Mutating a minibinder against ClpB

The target is a Gammaproteobacteria protein annotated as Clp protease ClpB, possibly just one domain of it.

Target sequence: MAGPVVDLDVSDLEPPEPLLRTLAALKQLPEGHYLRMIHRMKPHLLYEHLPDLGFLADTREGRDGRCEVYLWREGDAAAAQAASQASAGLPPWRE

Starting 81-residue minibinder: SLSVEELAEKIKAVESRLKARGGKMTVKELMRIAQEEQGFSRIEAIFAIEAIFYVHDLKASEEEADEIFRRTAEYVAALRQ

Predicted structure:
Amino acid sequence: MAGPVVDLDVSDLEPPEPLLRTLAALKQLPEGHYLRMIHRMKPHLLYEHLPDLGFLADTREGRDGRCEVYLWREGDAAAAQAASQASAGLPPWRE
Amino acid sequence: SLSVEELAEKIKAVESRLKARGGKMTVKELMRIAQEEQGFSRIEAIFAIEAIFYVHDLKASEEEADEIFRRTAEYVAALRQ
């Protein structure tokens, strides 16, 4: 079953590519969808900017130890629910 | 307008402030320094600080850090045009 996820793996990219690709993906994120972004580390800087962009995030520790950031538009209840369901089995990021 | 080299030096100046505090600065403090002391816009500061955290996390050599700062400065320069 196709889910409402947009996947983006930036974990092997060097600056500025992770931010560039994440911002581009967020700009194009369809209603009802969430972005699952895989990163090697917690993207602290993105979090500082998210409220101004109108997005919410939930940061989890993936099963392989990489950072999984779930992102969705503020006010998009369907996306928020789908993101919550997708991330529920993962612990919060360890920092 | 500032050159890529001058912009990379500004990123390095922000890194120096973090190093002077033993790597212990909040993101908010770093954003203030980048914007107020180095004249970066908000988005430019985000890119600069991400580069700084990246080189710190990887324990990059000075040569590696300079290259990453230069690449980041190239993007900042492009934003300003």

The target site includes helical residues P16, L19, L20, L23, H44, L45, E48, H49 and D52, and loop residues L13, E14, P15, R40 and M41. All structures and effects here came from computer prediction rather than measurement. Every mutation was in the binder, and each design was compared with the best so far, the parent sequence.

The first design changed I to F at position 46, in helix 3. The starting binder had no reliable pose, so I46 had no assignable contacts. The model said the mutation weakened the interface, and the pose remained uncertain.

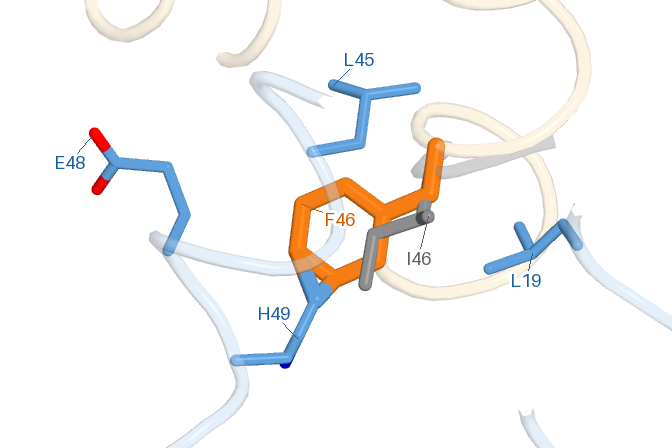
I46F near target L19, L45, E48 and H49, with the old side chain gray, the new one orange and target residues blue. In every panel, a dashed line is a polar contact in that particular model; the text counts only contacts that most of the models share.

Next came I to Y at position 43, also in helix 3 and without known partners. Owing to this mutation, the predicted complex weakened. With neither version convincingly docked, no contact could explain why.

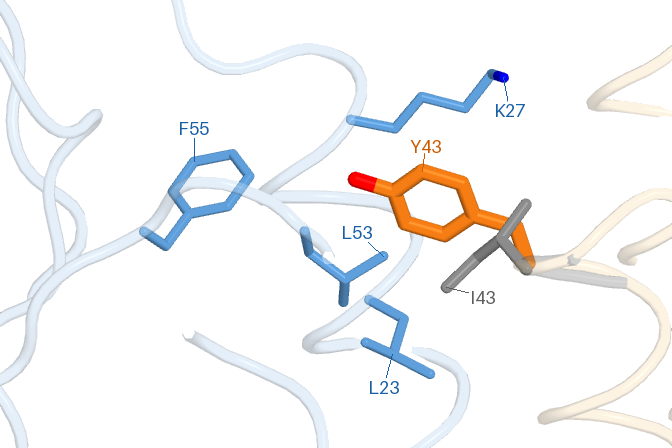
I43Y near target L23, K27, L53 and F55, with the old binder overlaid on the new pose.

Helix 4 then received T to V at position 72, whose contacts were likewise unknown. Predicted affinity rose sharply, and this became the parent sequence. The binder now had a defined pose, with V72 against target P15 and P16. Valine replaces threonine's hydroxyl with a methyl, which probably suited those nonpolar rings.

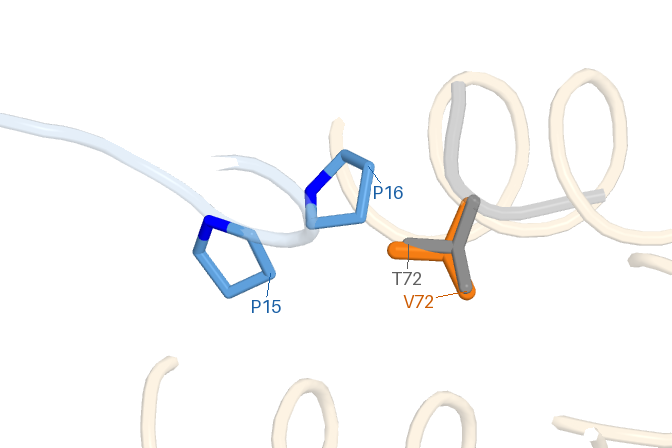
T72V beside target P15 and P16.

One design combined K to A at position 28, Y to V at 54 and Y to P at 75. K28, in helix 2, had formed a salt bridge with target E48. Y54 had rested on target E14, P15 and R40, and Y75 on P16 and L20. The model said the interface weakened greatly, leaving no trustworthy pose. Lost aromatic surface or a proline in helix 4 could each have contributed.

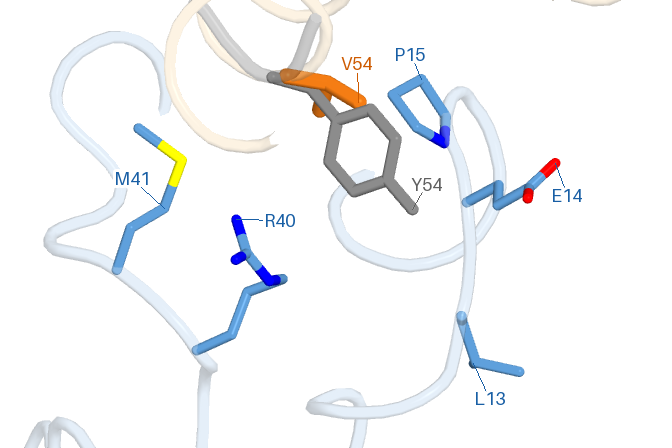
Y54V overlaid on the parent's pose, near target E14, P15, R40 and M41.

I to V at position 49 shortened a helix 3 side chain touching target L45. As a result, the modelled complex weakened. V49 still reached L45 and binder Y54 picked up target M41, but the K28 salt bridge disappeared. The smaller residue may have fitted less snugly.

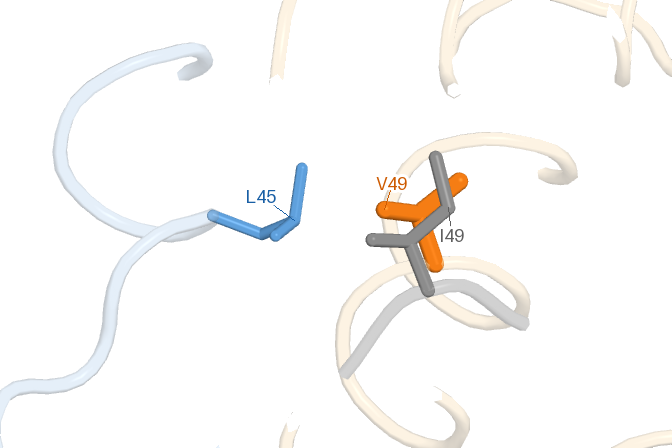
I49V beside target L45.

Y to M at position 75 replaced the ring lying on target P16 and L20. Expected affinity fell steeply, and the docking became uncertain. A flexible hydrophobic chain was apparently a poor substitute for a flat ring.

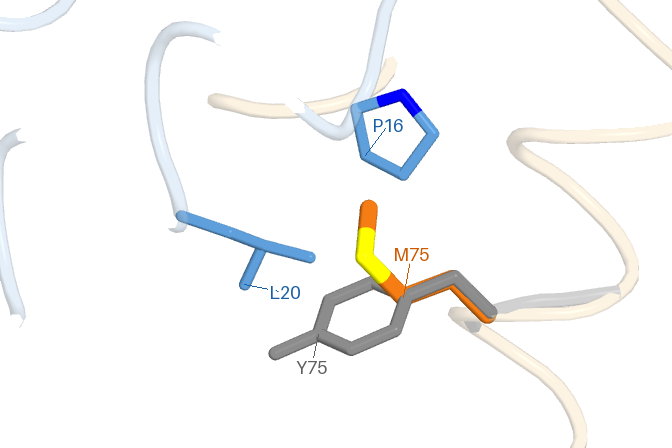
Y75M overlaid on the parent's pose, near target P16 and L20.

Another design carried F to V at position 53, I to P at 68 and R to Y at 71. F53 had contacted target H44 and L45, I68 had touched P15, and R71 had paired with E14 while leaning on P16. The model reported a much weaker interface with no dependable pose. Lost packing, lost charge and a helix-breaking proline were all plausible causes.

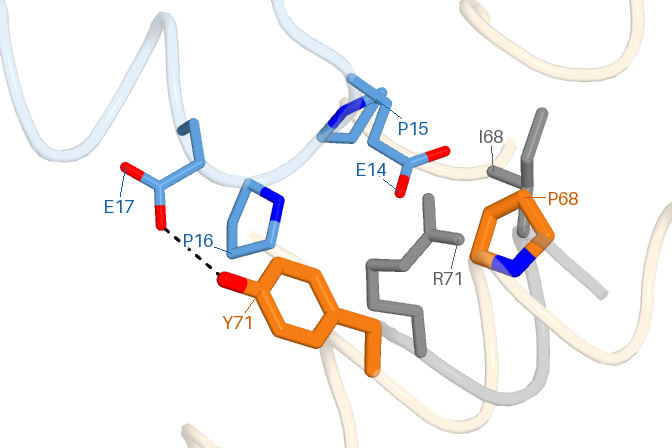
R71Y and I68P near target E14, P15, P16 and E17.

Helix 3 took F to Y at position 47, A to L at 51 and D to W at 57. F47 had covered target P16, L19 and L20, A51 had touched P15, and D57 had bridged to R40 beside M41. With these mutations, the predicted complex weakened severely and lost its defined pose. All three added bulk, so crowding was possible, but a salt bridge was also removed.

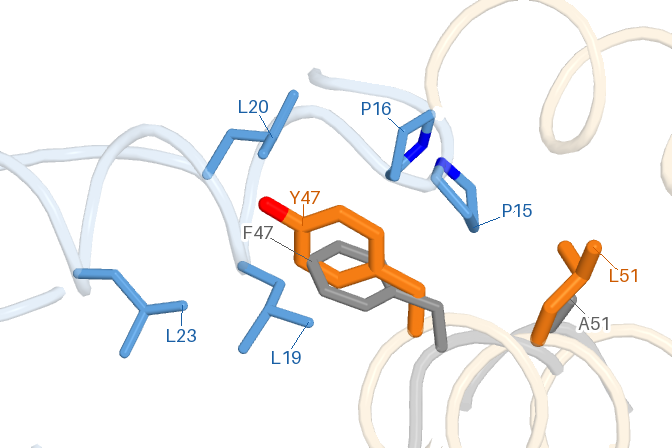
F47Y and A51L near target P15, P16, L19, L20 and L23.

K to R at position 28 came with M to W at 31 and R to N at 71. K28 and R71 had paired with target E48 and E14, while M31 only grazed L45. Here's what the set did: it lowered predicted affinity. W31 settled on target L45 and E48, but R28 found no stable partner and N71 merely brushed P15 and P16. Binder V27 also lost target E48, and binder E50 and F53 lost L45. The tryptophan's packing seemingly could not offset these losses.

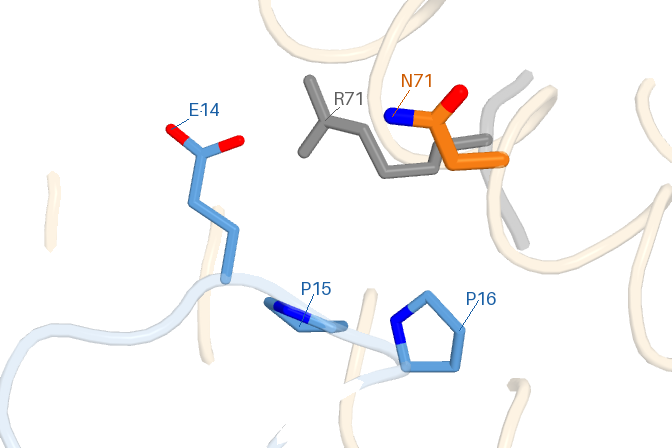
R71N beside target E14, P15 and P16.

K to R at position 28 was also tried with I to N at 68 and R to Y at 71, residues that had engaged target E48, P15, and E14 with P16, respectively. The model said the interface weakened drastically, with no clear pose. A polar group facing proline and the missing charge near E14 may both have hurt.

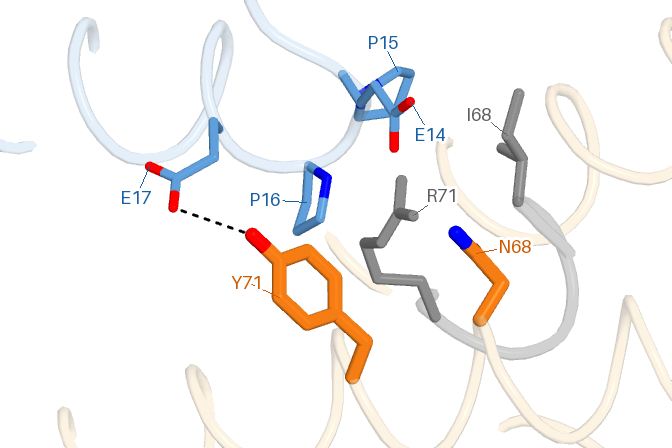
R71Y and I68N near target E14, P15, P16 and E17.

The next design had I to A at position 46, Y to W at 54 and Y to R at 75. I46 had touched target L45 and H49, Y54 the E14, P15 and R40 patch, and Y75 P16 and L20. Owing to the combination, the computed complex became far weaker. W54 added target L13 and R75 bridged to E17, but A46 lost H49 and R75 lost L20. Other contacts shifted too, with binder I68 leaving P15 and the K28 bridge breaking. The new contacts probably made up poorly for the lost packing.

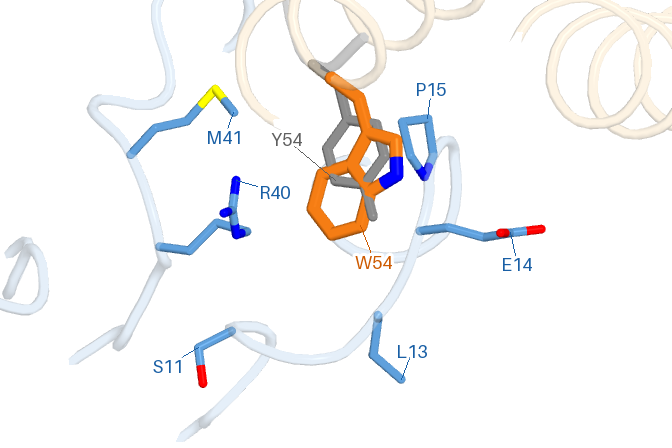
Y54W among target L13, E14, P15, R40 and M41.

Y to K at position 54 was tested alone, replacing the ring against target E14, P15 and R40. Predicted affinity dropped heavily and the pose became unreliable. Lysine might have paired with E14, but it lacks a flat face and could have been repelled by R40.

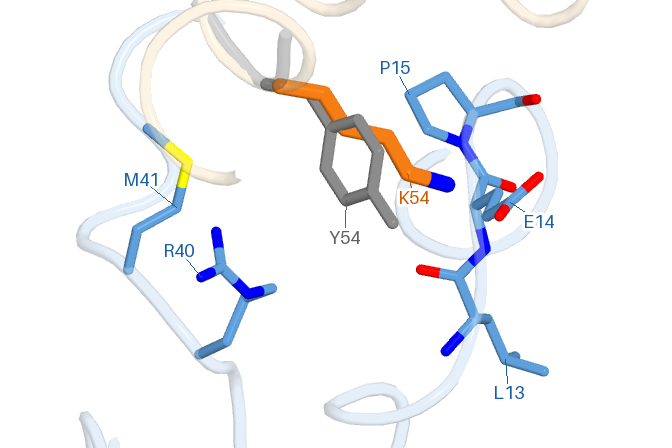
Y54K overlaid on the parent's pose, near target E14, P15, R40 and M41.

Y to W at position 54 was then tested alone against the same patch. The model said this greatly weakened the interface, and it gave no firm pose. Aromatic character was evidently not enough, so tyrosine's size or hydroxyl probably mattered.

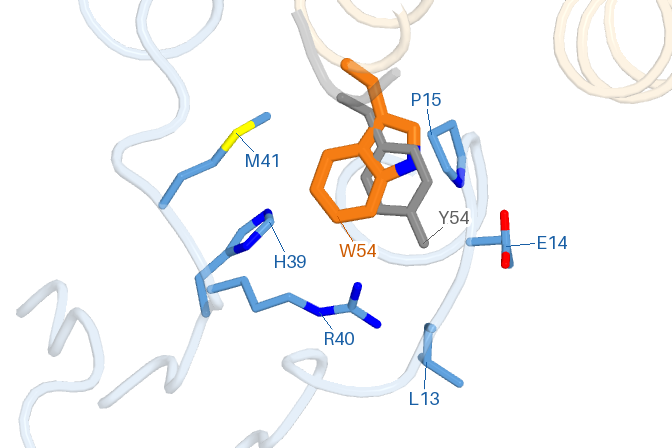
Y54W near target L13, E14, P15, H39, R40 and M41.

Y to F at position 75 removed the hydroxyl from the ring on target P16 and L20. With that mutation, the predicted complex weakened. F75 kept both partners, though the K28 bridge vanished. The local contacts did not explain the decline, but a polar group on the ring may have been useful.

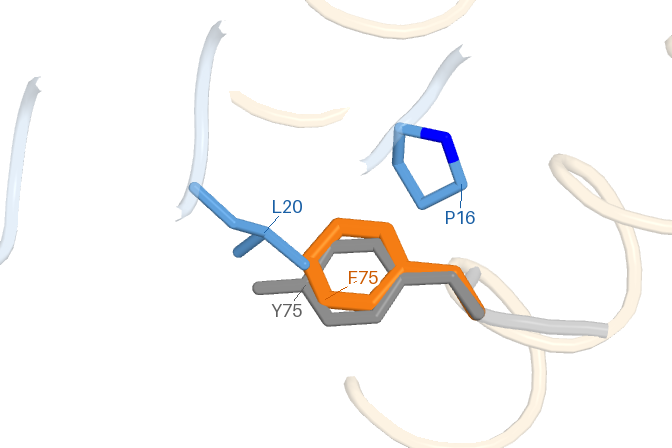
Y75F beside target P16 and L20.

E to H at position 64 changed a helix 4 residue with no persistent target contact. Modelled affinity climbed substantially, making this the new parent sequence. H64 hydrogen-bonded to target E14, as binder Y54 now did too. Replacing a negative charge near E14 with a hydrogen-bond donor likely helped. Binder R42 took over the E48 salt bridge from K28, and Y75 slipped off target P16.

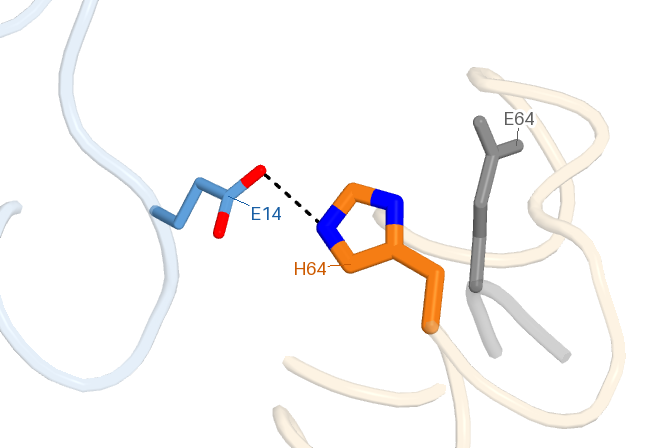
E64H beside target E14.

F to W at position 53 enlarged the ring contacting target H44 and L45. The model said the interface became much weaker. W53 kept L45 but lost H44, and binder E50 also came off L45, suggesting that the larger ring disturbed a close fit.

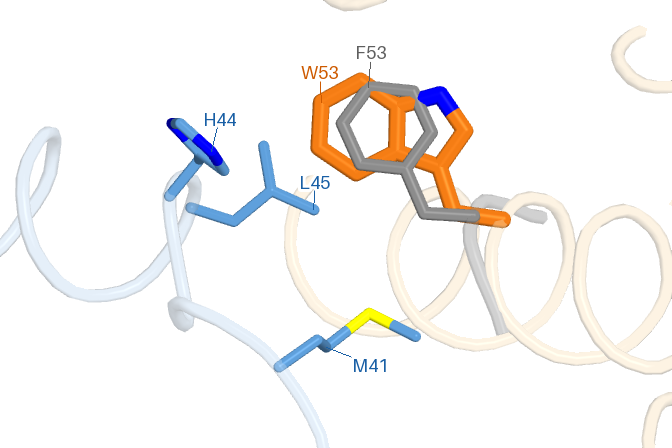
F53W near target M41, H44 and L45.

E to N at position 15, in helix 1, was combined with E to D at 50 and Y to H at 75. Binder E15 had no lasting contact, E50 had lain against target L19 and L45, and Y75 touched L20. Owing to these mutations, the predicted complex strengthened, and all three entered the parent sequence. N15 still had no steady partner, D50 kept the same ones, and H75 reached both P16 and L20. A compact polar ring may have fitted better, though no mutation could be credited individually.

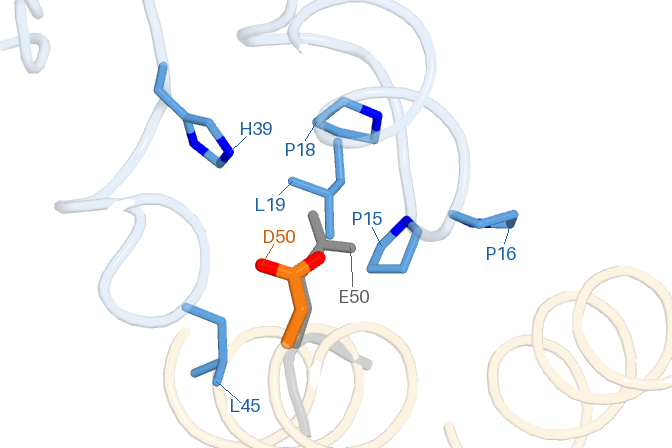
E50D near target P15, P16, L19, H39 and L45.

F to L at position 47 came with I to V at 68 and R to M at 71. F47 had spanned target P16, L19, L20 and L23, I68 had touched E14 and P15, and R71 had bridged to E14. Expected affinity fell sharply. L47 retained only L19 and L20, V68 only P15, and M71 just skimmed P15 and P16. Reduced packing and the lost salt bridge probably shared the blame.

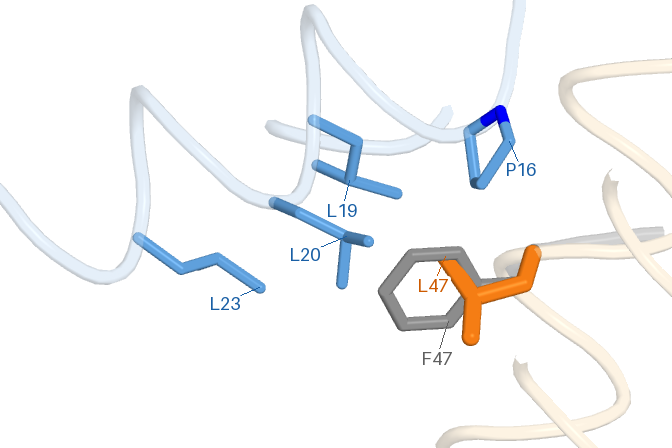
F47L beside target P16, L19, L20 and L23.

The best design carried E15N, E50D, E64H, T72V and Y75H. Its interface was confidently modelled, and its predicted binding was far better than the starting binder's.

Final sequence: SLSVEELAEKIKAVNSRLKARGGKMTVKELMRIAQEEQGFSRIEAIFAIDAIFYVHDLKASEEHADEIFRRVAEHVAALRQ

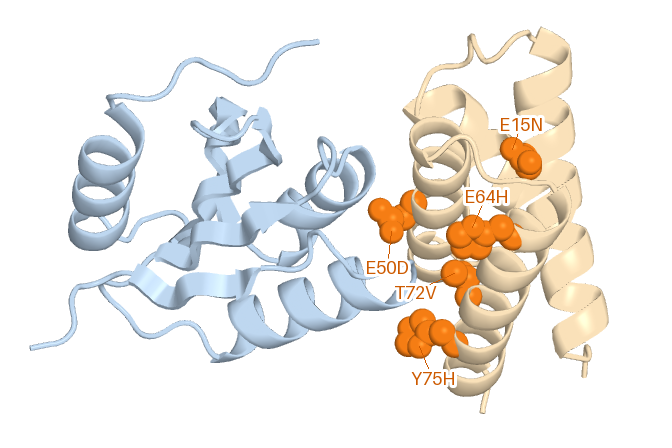
The final complex, with the target pale blue, the binder pale orange and mutated side chains as orange spheres.

For this target, the predictions favored a closely fitted nonpolar center on binder helices 3 and 4. F47 covered target P16, L19, L20 and L23, while I46, I49 and F53 surrounded L45, and A51, I68 and V72 met the P15 and P16 prolines. The clearest single preferences were valine over threonine at 72, isoleucine over valine at 49, phenylalanine over tryptophan at 53, and tyrosine at 54. Position 75 did best with a polar aromatic ring.

Around that center, the predictions favored complementary polar groups: binder H64, Y54 and R71 for target E14, binder D57 for R40, and binder R42 for E48 and D52. They argued against an acid at 64, tryptophan or lysine at 54, and methionine at 75. Prolines in helix 4 and removal of R71 also looked unfavorable, although those appeared only alongside other mutations.